The target is a NIPSNAP family protein from Alphaproteobacteria.

Target sequence: MIYEYRVYVATPGRMPDVNKRFREQTMTMFKKHGFRVVGFWEPAVGDTSELHYILEWDDMAHMERTWAGFRTDPEWIEIRRKTEANGAIVAAVKNQVWRLSDYSPKPRAG

Starting binder: SRLLRAEAYKRFSKRAYKRGYSSEPFSLSNGERIVEVWPDDRPPPAVFLRLRRDATYEIVGTKGASEENLETVREVIEETEEEIRRR

A model of the two together, with the target as the first chain:
């Protein structure tokens, strides 16, 4: 069991569009592809142009197969085409892959 | 600067999109910006670009990419860089 921590840094002025796409489309696409989501967070204090989220994976192979399937899904490609018609809404992506510390409670994922 | 590279990526991704290529702009802990670029083939090949602070691109790696993929990505790079220089 591994966890992927991701940060989307929104293109300036586009944070509402990032949230809108996740709310209306990306979450449905994640369910279609069997993504297991721990949660989504936004900074309450500090820079508010970031979306932070954590995904749960069985292993690296599971993560890689699932992302490859998602990235090449024609439905997702069309969603991205429409929502980024005026340019990318995400300027940078950061990620790390984590192992749960042995003293940590196990997070729920769905 | 961060603003210059954000603008460069925004313009690159728009042009790549018109060619049927998706992209994702990774920011590494050392400050390096890597843009992964791929067509919708399955499994997707990939071209990896370093996006420099001066808004120029360098191909730094590939995964299963054809010569056609590389030529398309080079064209997008050239068009993007020319557009940025004219601003």
């Amino acid at each position: 069991m591994i966890y992927e921590y991701r940060v989307y840094v929104a293109t300036p002025g586009r944070m509402p569009d990032v949230n809108k796409r996740f709310r209306e489309q990306t979450m449905t696409m994640f369910k279609k592809h069997g993504f297991r989501v721990v949660g989504f967070w936004e900074p309450a204090v500090g820079d508010t142009s970031e979306l932070h989220y954590i995904l749960e994976w069985d292993d690296m192979a599971h993560m890689e197969r699932t992302w490859a399937g998602f990235r090449t899904d024609p439905e997702w490609i069309e969603i991205r085409r429409k929502t980024e018609a005026n340019g990318a809404i995400v300027a940078a992506v950061k990620n790390q892959v984590w192992r749960l510390s042995d003293y940590s409670p196990k997070p729920r994922a769905g | 600067s961060r603003l210059l590279r954000a603008e460069a990526y925004k313009r690159f991704s728009k042009r790549a999109y018109k060619r049927g290529y998706s992209s994702e702009p990774f920011s590494l802990s050392n400050g390096e910006r890597i843009v992964e670029v791929w067509p919708d083939d399955r499994p997707p090949p990939a071209v990896f670009l370093r996006l420099r602070r001066d808004a120029t691109y360098e191909i730094v790696g590939t995964k299963g990419a054809s010569e056609e993929n590389l030529e398309t990505v080079r064209e997008v790079i050239e068009e993007t860089e020319e557009e940025i220089r004219r601003r």

Every structure and binding effect here is a computational prediction; none was measured in an experiment.

Q: In the binder's first helix, Ala6 and Lys14 graze target Ala91 and Ala85. On its strands, Phe26 packs against target Val93 and Glu36 forms a salt bridge with target Arg71. What does A6S/K14E/F26G/E36P do?

A: Predicted affinity decreases sharply, and no reliable complex emerges. Glycine and proline both suit strands poorly and here remove contacting side chains, though four swaps make blame hard to assign.

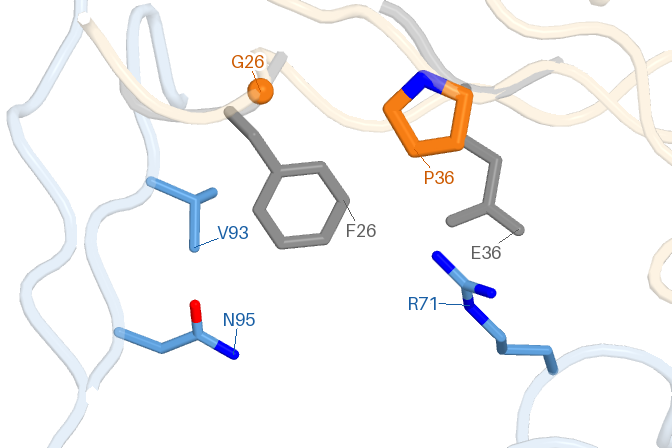
F26G/E36P overlaid on the earlier pose near target Arg71, Val93 and Asn95, with old side chains gray, new ones orange and target residues blue. Only one of the repeated predictions is pictured each time, with dashes for its possible hydrogen bonds; the text counts only contacts that most of the models share.

Q: Binder Pro25 rests on target Ala91 and Ala92 and makes a backbone hydrogen bond with Val93, while loop residue Asp40 lies against target Ile77. How does P25Y/D40Y fare?

A: It scores far below the starting design in the prediction. Both tyrosines keep their predecessors' contacts, so these do not explain the drop.

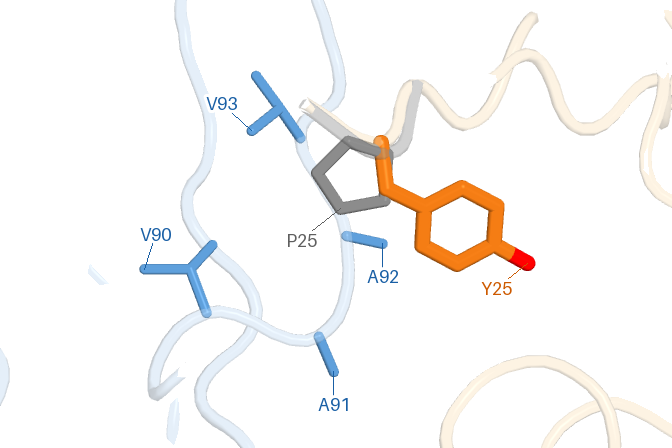
P25Y beside target Val90, Ala91, Ala92 and Val93.

Q: Ser22, on the binder's first strand, just reaches target Arg80. What if it changes together with Pro25, in S22Q/P25S?

A: The modelled interaction gets much weaker, with no dependable placement of the binder. A small polar serine may be a poor substitute for proline's ring against the target's two alanines.

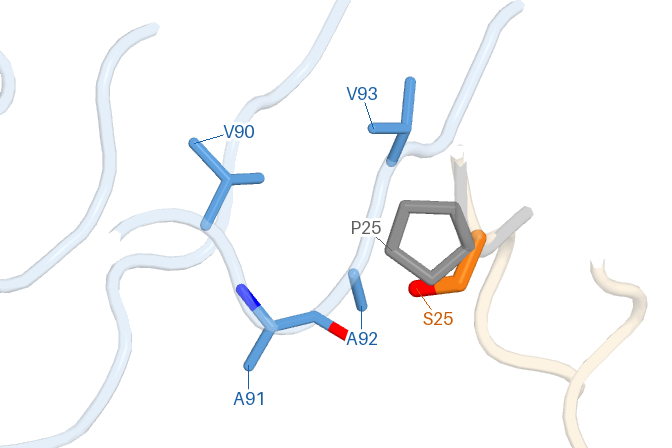
P25S overlaid on the earlier pose, by target Val90 to Val93.

Q: Binder Glu36 pairs with target Arg71, and loop residue Asp41 brushes target Thr72. What follows from E36S/D41F?

A: The predicted effect is strongly negative. Ser36 has no lasting contact, Phe41 still only brushes Thr72, and binder Arg42 loses its hydrogen bond to that residue's backbone. The missing salt bridge is a likely cause.

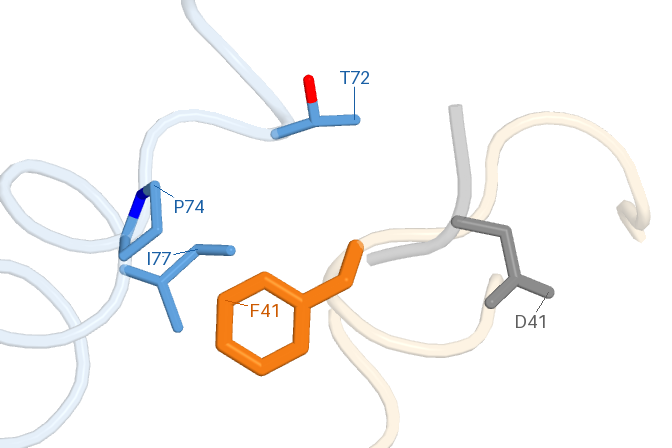
D41F near target Thr72, Pro74 and Ile77.

Q: Binder Ser13, in the first helix, skims target Ala88. Glu24, on the first strand, forms salt bridges with target Arg6 and Arg71 and packs against Val93. How does S13A/E24K compare?

A: Predicted affinity decreases steeply, and the binding arrangement becomes uncertain. Lysine would put a positive charge beside two arginines, probably turning attraction into repulsion.

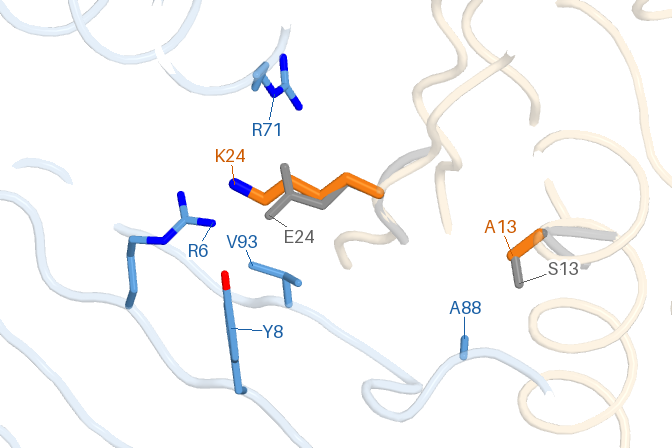
S13A/E24K overlaid on the earlier pose, with target Arg6, Tyr8, Arg71, Ala88 and Val93.

Q: E24R/D40S changes that same glutamate and the binder aspartate touching target Ile77. What happens?

A: The mutant scores far below the starting design, with no trustworthy modelled complex. Two different positive residues at binder position 24 have now accompanied large losses, suggesting that the target's arginines need an acidic partner.

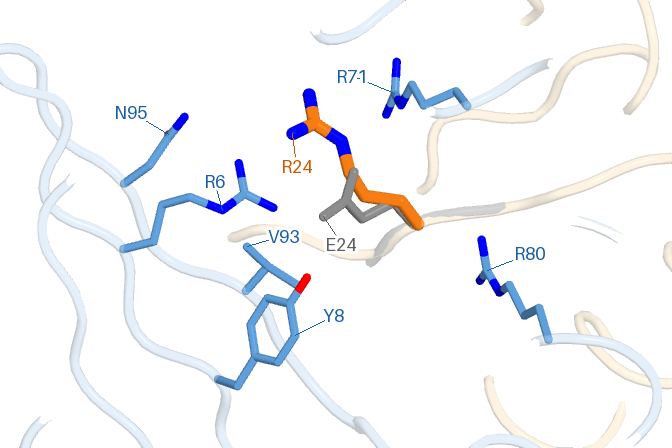
E24R overlaid on the earlier pose, among target Arg6, Tyr8, Arg71 and Val93.

Q: The binder's helical Lys10 lies against target Gly87. Its loop residue Arg42 packs on target Thr72, hydrogen-bonds to it, and also bonds to the backbones of Gly69 and Thr72. What does K10E/R42Q do?

A: The modelled interaction gets weaker. Glu10 still meets Gly87, but Gln42 holds no steady contact and binder Pro44 comes away from Thr72. Loosening of this loop may be responsible.

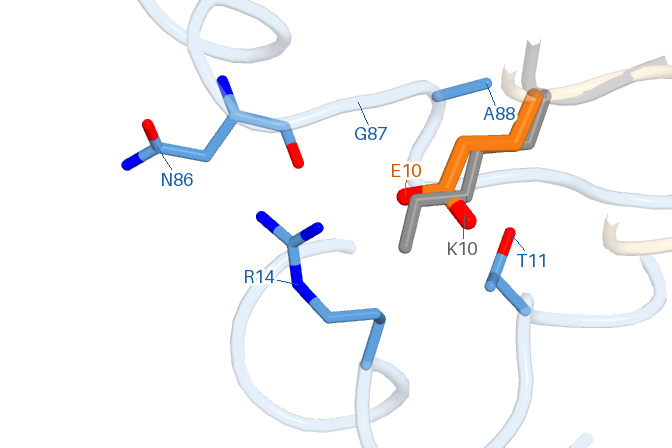
K10E near target Thr11, Arg14, Gly87 and Ala88.

Q: On the binder's second strand, Glu36 pairs with target Arg71 and Trp38 packs against it. What is the effect of E36Q/W38Q?

A: It is predicted to be strongly negative, and the binder finds no convincing position. Glutamines offer the arginine neither a negative charge nor an aromatic face, which could explain the loss.

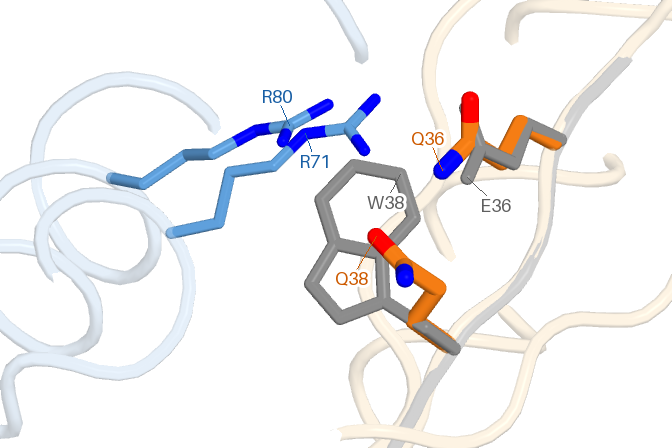
E36Q/W38Q overlaid on the earlier pose, with target Arg71 and Arg80.

Q: Binder Ser23 makes a backbone hydrogen bond to target Arg80, and Pro25 sits on the target's strand. Where does S23A/P25K land?

A: Far below the starting design in predicted affinity, without a reliable pose. Alanine retains the backbone atoms for that bond, so the loss of proline is the likelier culprit.

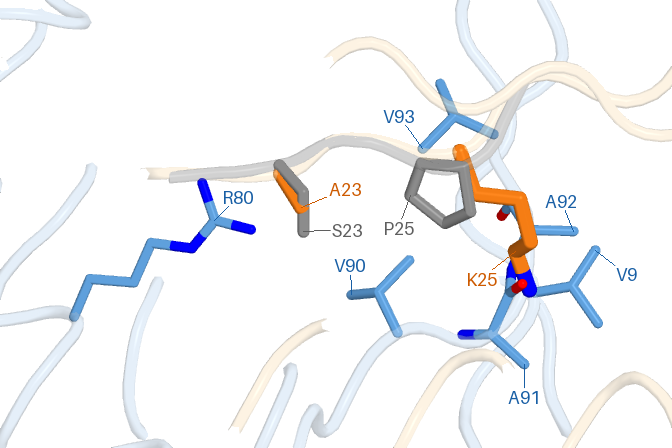
S23A/P25K overlaid on the earlier pose, near target Arg80, Ala91, Ala92 and Val93.

Q: Binder Ala6 and Asp41 only lightly touch target Ala91 and Thr72, respectively. What comes of A6L/D41V?

A: Predicted affinity is about unchanged, and the swaps are not kept. Leu6 packs against target Thr11, Pro12 and Ala91, while Val41 remains marginal. Binder Lys10 leaves Gly87 and Arg42 loses its bond to the Thr72 backbone, so gains and losses may cancel.

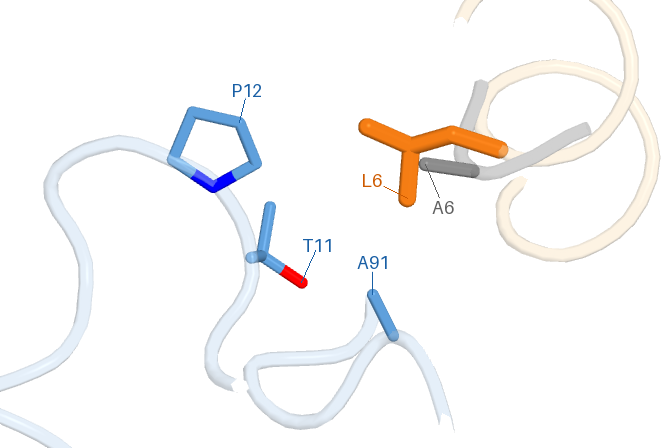
A6L with target Thr11, Pro12 and Ala91.

Q: Tyr17, in the binder's first helix, grazes target Arg81, and Ser23 bonds through its backbone to target Arg80. How does Y17N/S23T perform?

A: The predicted effect is roughly neutral, so the starting design stays. Asn17 makes no lasting contact and Thr23 preserves the backbone bond. The tyrosine apparently contributes little.

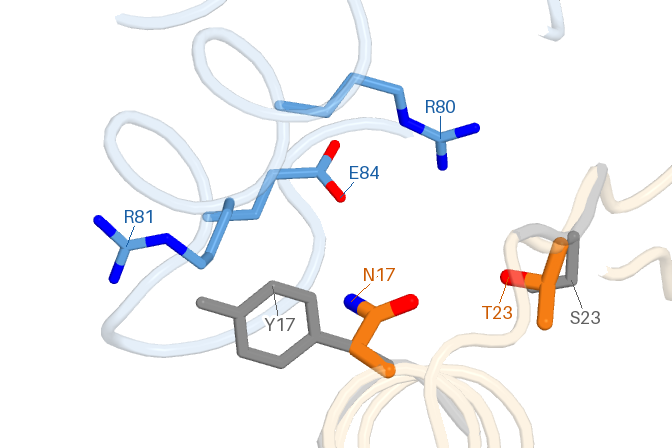
Y17N/S23T by target Arg80, Arg81 and Glu84.

Q: Binder Ser13 and Tyr17 skim target Ala88 and Arg81, Glu36 pairs with target Arg71, and Arg42 bonds to target Gly69 and Thr72. What about S13I/Y17W/E36D/R42T?

A: The modelled interaction gets far weaker, leaving the pose in doubt. Aspartate keeps the charge at position 36 but may be too short to reach Arg71; any of the other swaps could also contribute.

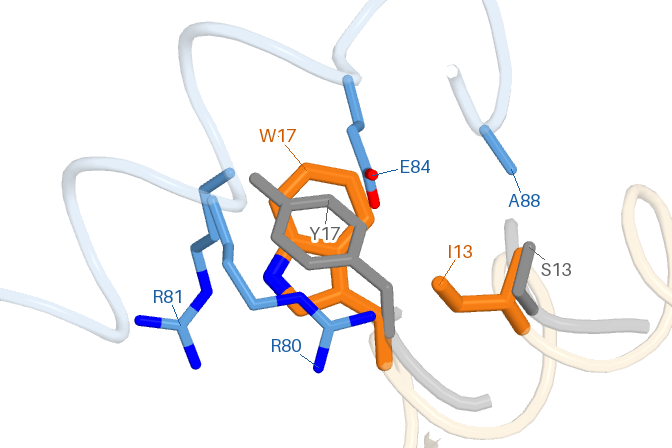
S13I/Y17W near target Arg80, Arg81, Glu84 and Ala88.

Q: Binder Lys10 contacts target Gly87, and Pro25 contacts target Ala91 to Val93. What does K10L/P25N bring?

A: A large decrease in predicted affinity, and no credible complex. As with the other replacements for Pro25, the loss may reflect the missing ring, which both packs and restrains the backbone.

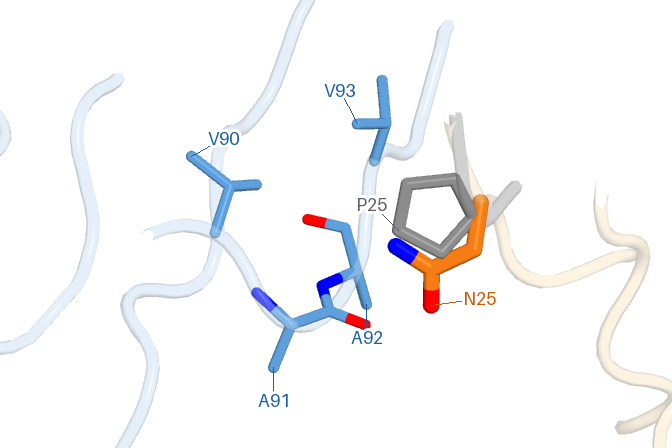
P25N overlaid on the earlier pose, beside target Val90 to Val93.

Q: Y17L/R42N replaces the binder tyrosine grazing target Arg81 and the arginine bonded to target Gly69 and Thr72. How does it compare?

A: Predicted affinity increases, and this mutant becomes the best design so far. Leu17 lightly touches target Arg80, Arg81 and Glu84, while Asn42 packs on Thr72 without the old hydrogen bonds. Those bonds seem dispensable, but the contacts do not account for the gain.

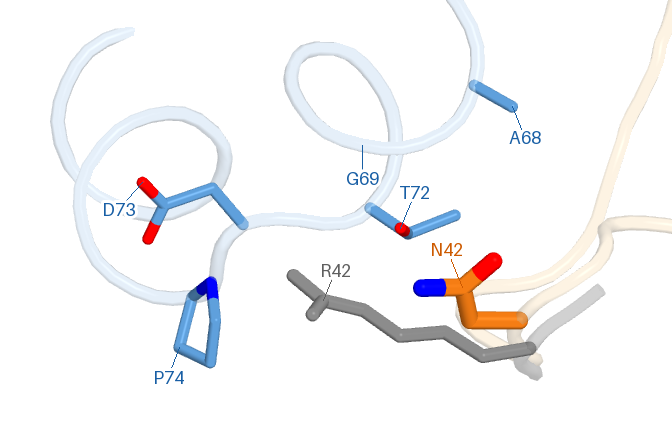
R42N near target Ala68, Gly69, Thr72 and Pro74.

Q: Binder Lys10 still meets target Gly87, and Arg33, on the second strand, hydrogen-bonds to the backbone of target Ala91. What happens on adding K10L/R33N?

A: The prediction scores it below the best design so far. Leu10 shifts to target Thr11 and Ala88, and Asn33 has no stable contact, perhaps being too short. Either swap could be responsible.

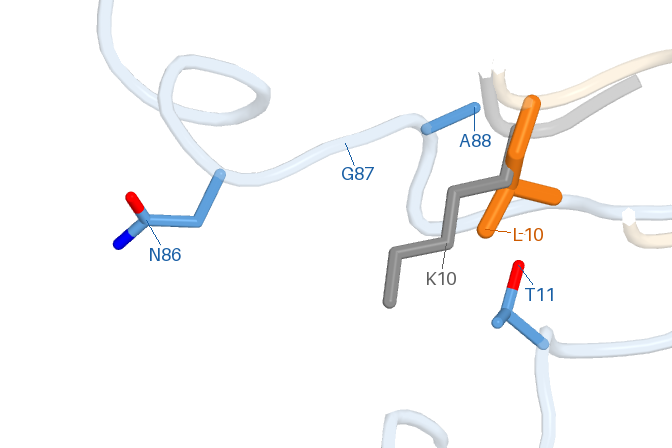
K10L beside target Thr11, Asn86, Gly87 and Ala88.

Q: Binder Lys10 touches target Gly87, and loop residue Gly20 has no steady partner. Ser27 makes a backbone hydrogen bond with target Val93 and packs on Lys94, while Asp40 touches target Ile77. What does K10Q/G20D/S27L/D40F do?

A: The modelled interaction gets stronger, and all four swaps are carried forward. Asp20 forms a salt bridge with target Arg81, and binder Leu17 gains a backbone hydrogen bond to it. Leu27 keeps serine's contacts and adds target Ala92; Gln10 and Phe40 retain their partners. Charge pairing and more nonpolar packing plausibly help, though no swap is isolated.

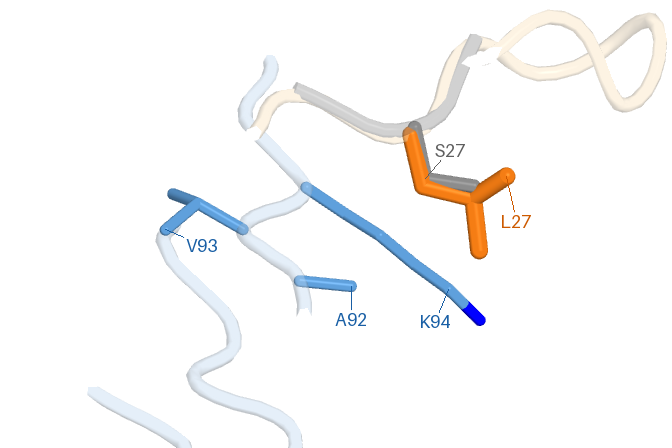
S27L against target Ala92, Val93 and Lys94.

Q: Binder Gln10 now rests on target Gly87, Pro25 and Leu27 together cover target Ala91 to Lys94, and Trp38 lies against target Arg71. How does Q10F/P25A/L27F/W38F fare?

A: Its predicted effect is severely negative, with no reliable docking position. Losing Pro25 fits the earlier pattern, though the three phenylalanines may also fit badly.

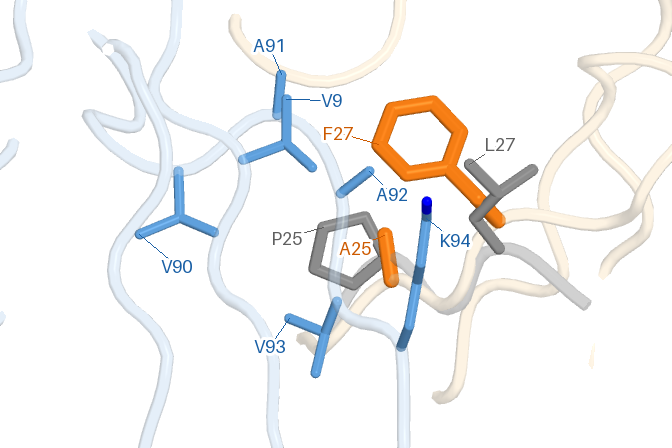
P25A/L27F overlaid on the earlier pose, along target Val90 to Lys94.

Q: Binder Leu17 makes a backbone hydrogen bond to target Arg81, while Ile84, in the second helix, has no steady target contact. What results from L17D/I84M?

A: The mutant scores above the best design so far in the prediction and takes its place. Asp17 keeps the backbone bond and adds packing and a salt bridge with Arg81. Binder Gln10 gains contact with target Ala88, while Pro25 loses its packing on Val93. Since Met84 stays off the interface, the new charge pair is the likelier cause.

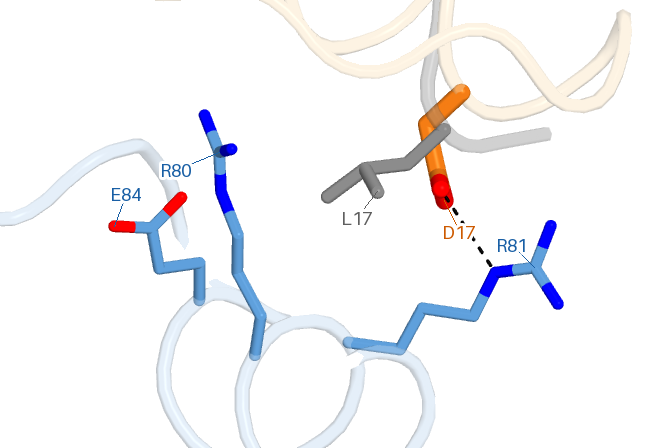
L17D with target Arg80, Arg81 and Glu84.

Q: Binder Ser13 skims target Ala88, and Phe26 packs against target Val93. What is the effect of S13L/F26E?

A: Predicted affinity decreases greatly. Leu13 packs on target Glu84 and Ala88, and binder Trp38 gains a bond to the Arg71 backbone, but Glu26 hardly reaches Val93. Binder Asp17 loses its backbone bond to Arg81, and Leu27 and Asn42 lose their packing on Ala92 and Thr72. Replacing a nonpolar ring with a charge beside valine may unsettle the whole interface.

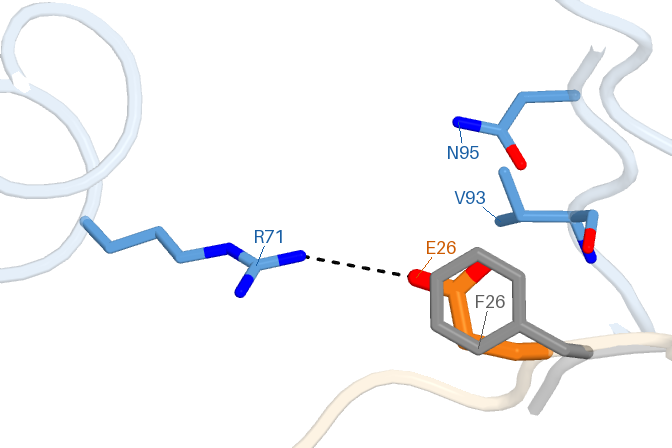
F26E near target Arg71, Val93 and Asn95.

The best design overall carries K10Q/Y17D/G20D/S27L/D40F/R42N/I84M. Its predicted affinity is far above that of the start, and its interface is modelled with confidence.

Final binder: SRLLRAEAYQRFSKRADKRDYSSEPFLLSNGERIVEVWPFDNPPPAVFLRLRRDATYEIVGTKGASEENLETVREVIEETEEEMRRR

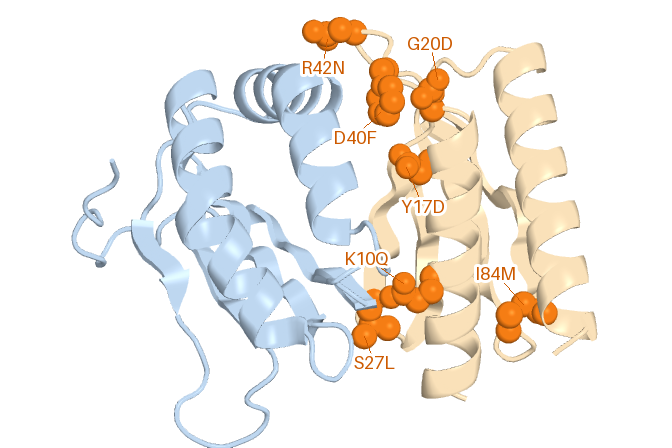
The final complex, with the target pale blue, the binder pale orange and side chains that differ from the start as orange spheres.

The predictions favor a binder strand laid along target Ala91 to Lys94, with backbone hydrogen bonds from positions 25 and 27 to Val93 and from position 23 to Arg80. They favor proline at 25, phenylalanine at 26 and leucine at 27 for nonpolar packing. Around that strand, they favor acids facing the target's arginines: binder Glu24 for Arg6 and Arg71, Glu36 for Arg71 alongside the aromatic Trp38, and Asp17 and Asp20 for Arg81.

At the edges, the favored binder places Tyr9 on target Ala88, Gln10 in hydrogen bonds with target Thr11 and the Ala88 backbone, Phe40 on target Ile77, and Asn42 and Pro44 on target Thr72. Because swaps always came in groups, each individual preference is an inference. The predictions argue most consistently against a positive charge at binder position 24 and against replacing Pro25, Phe26 or Glu36.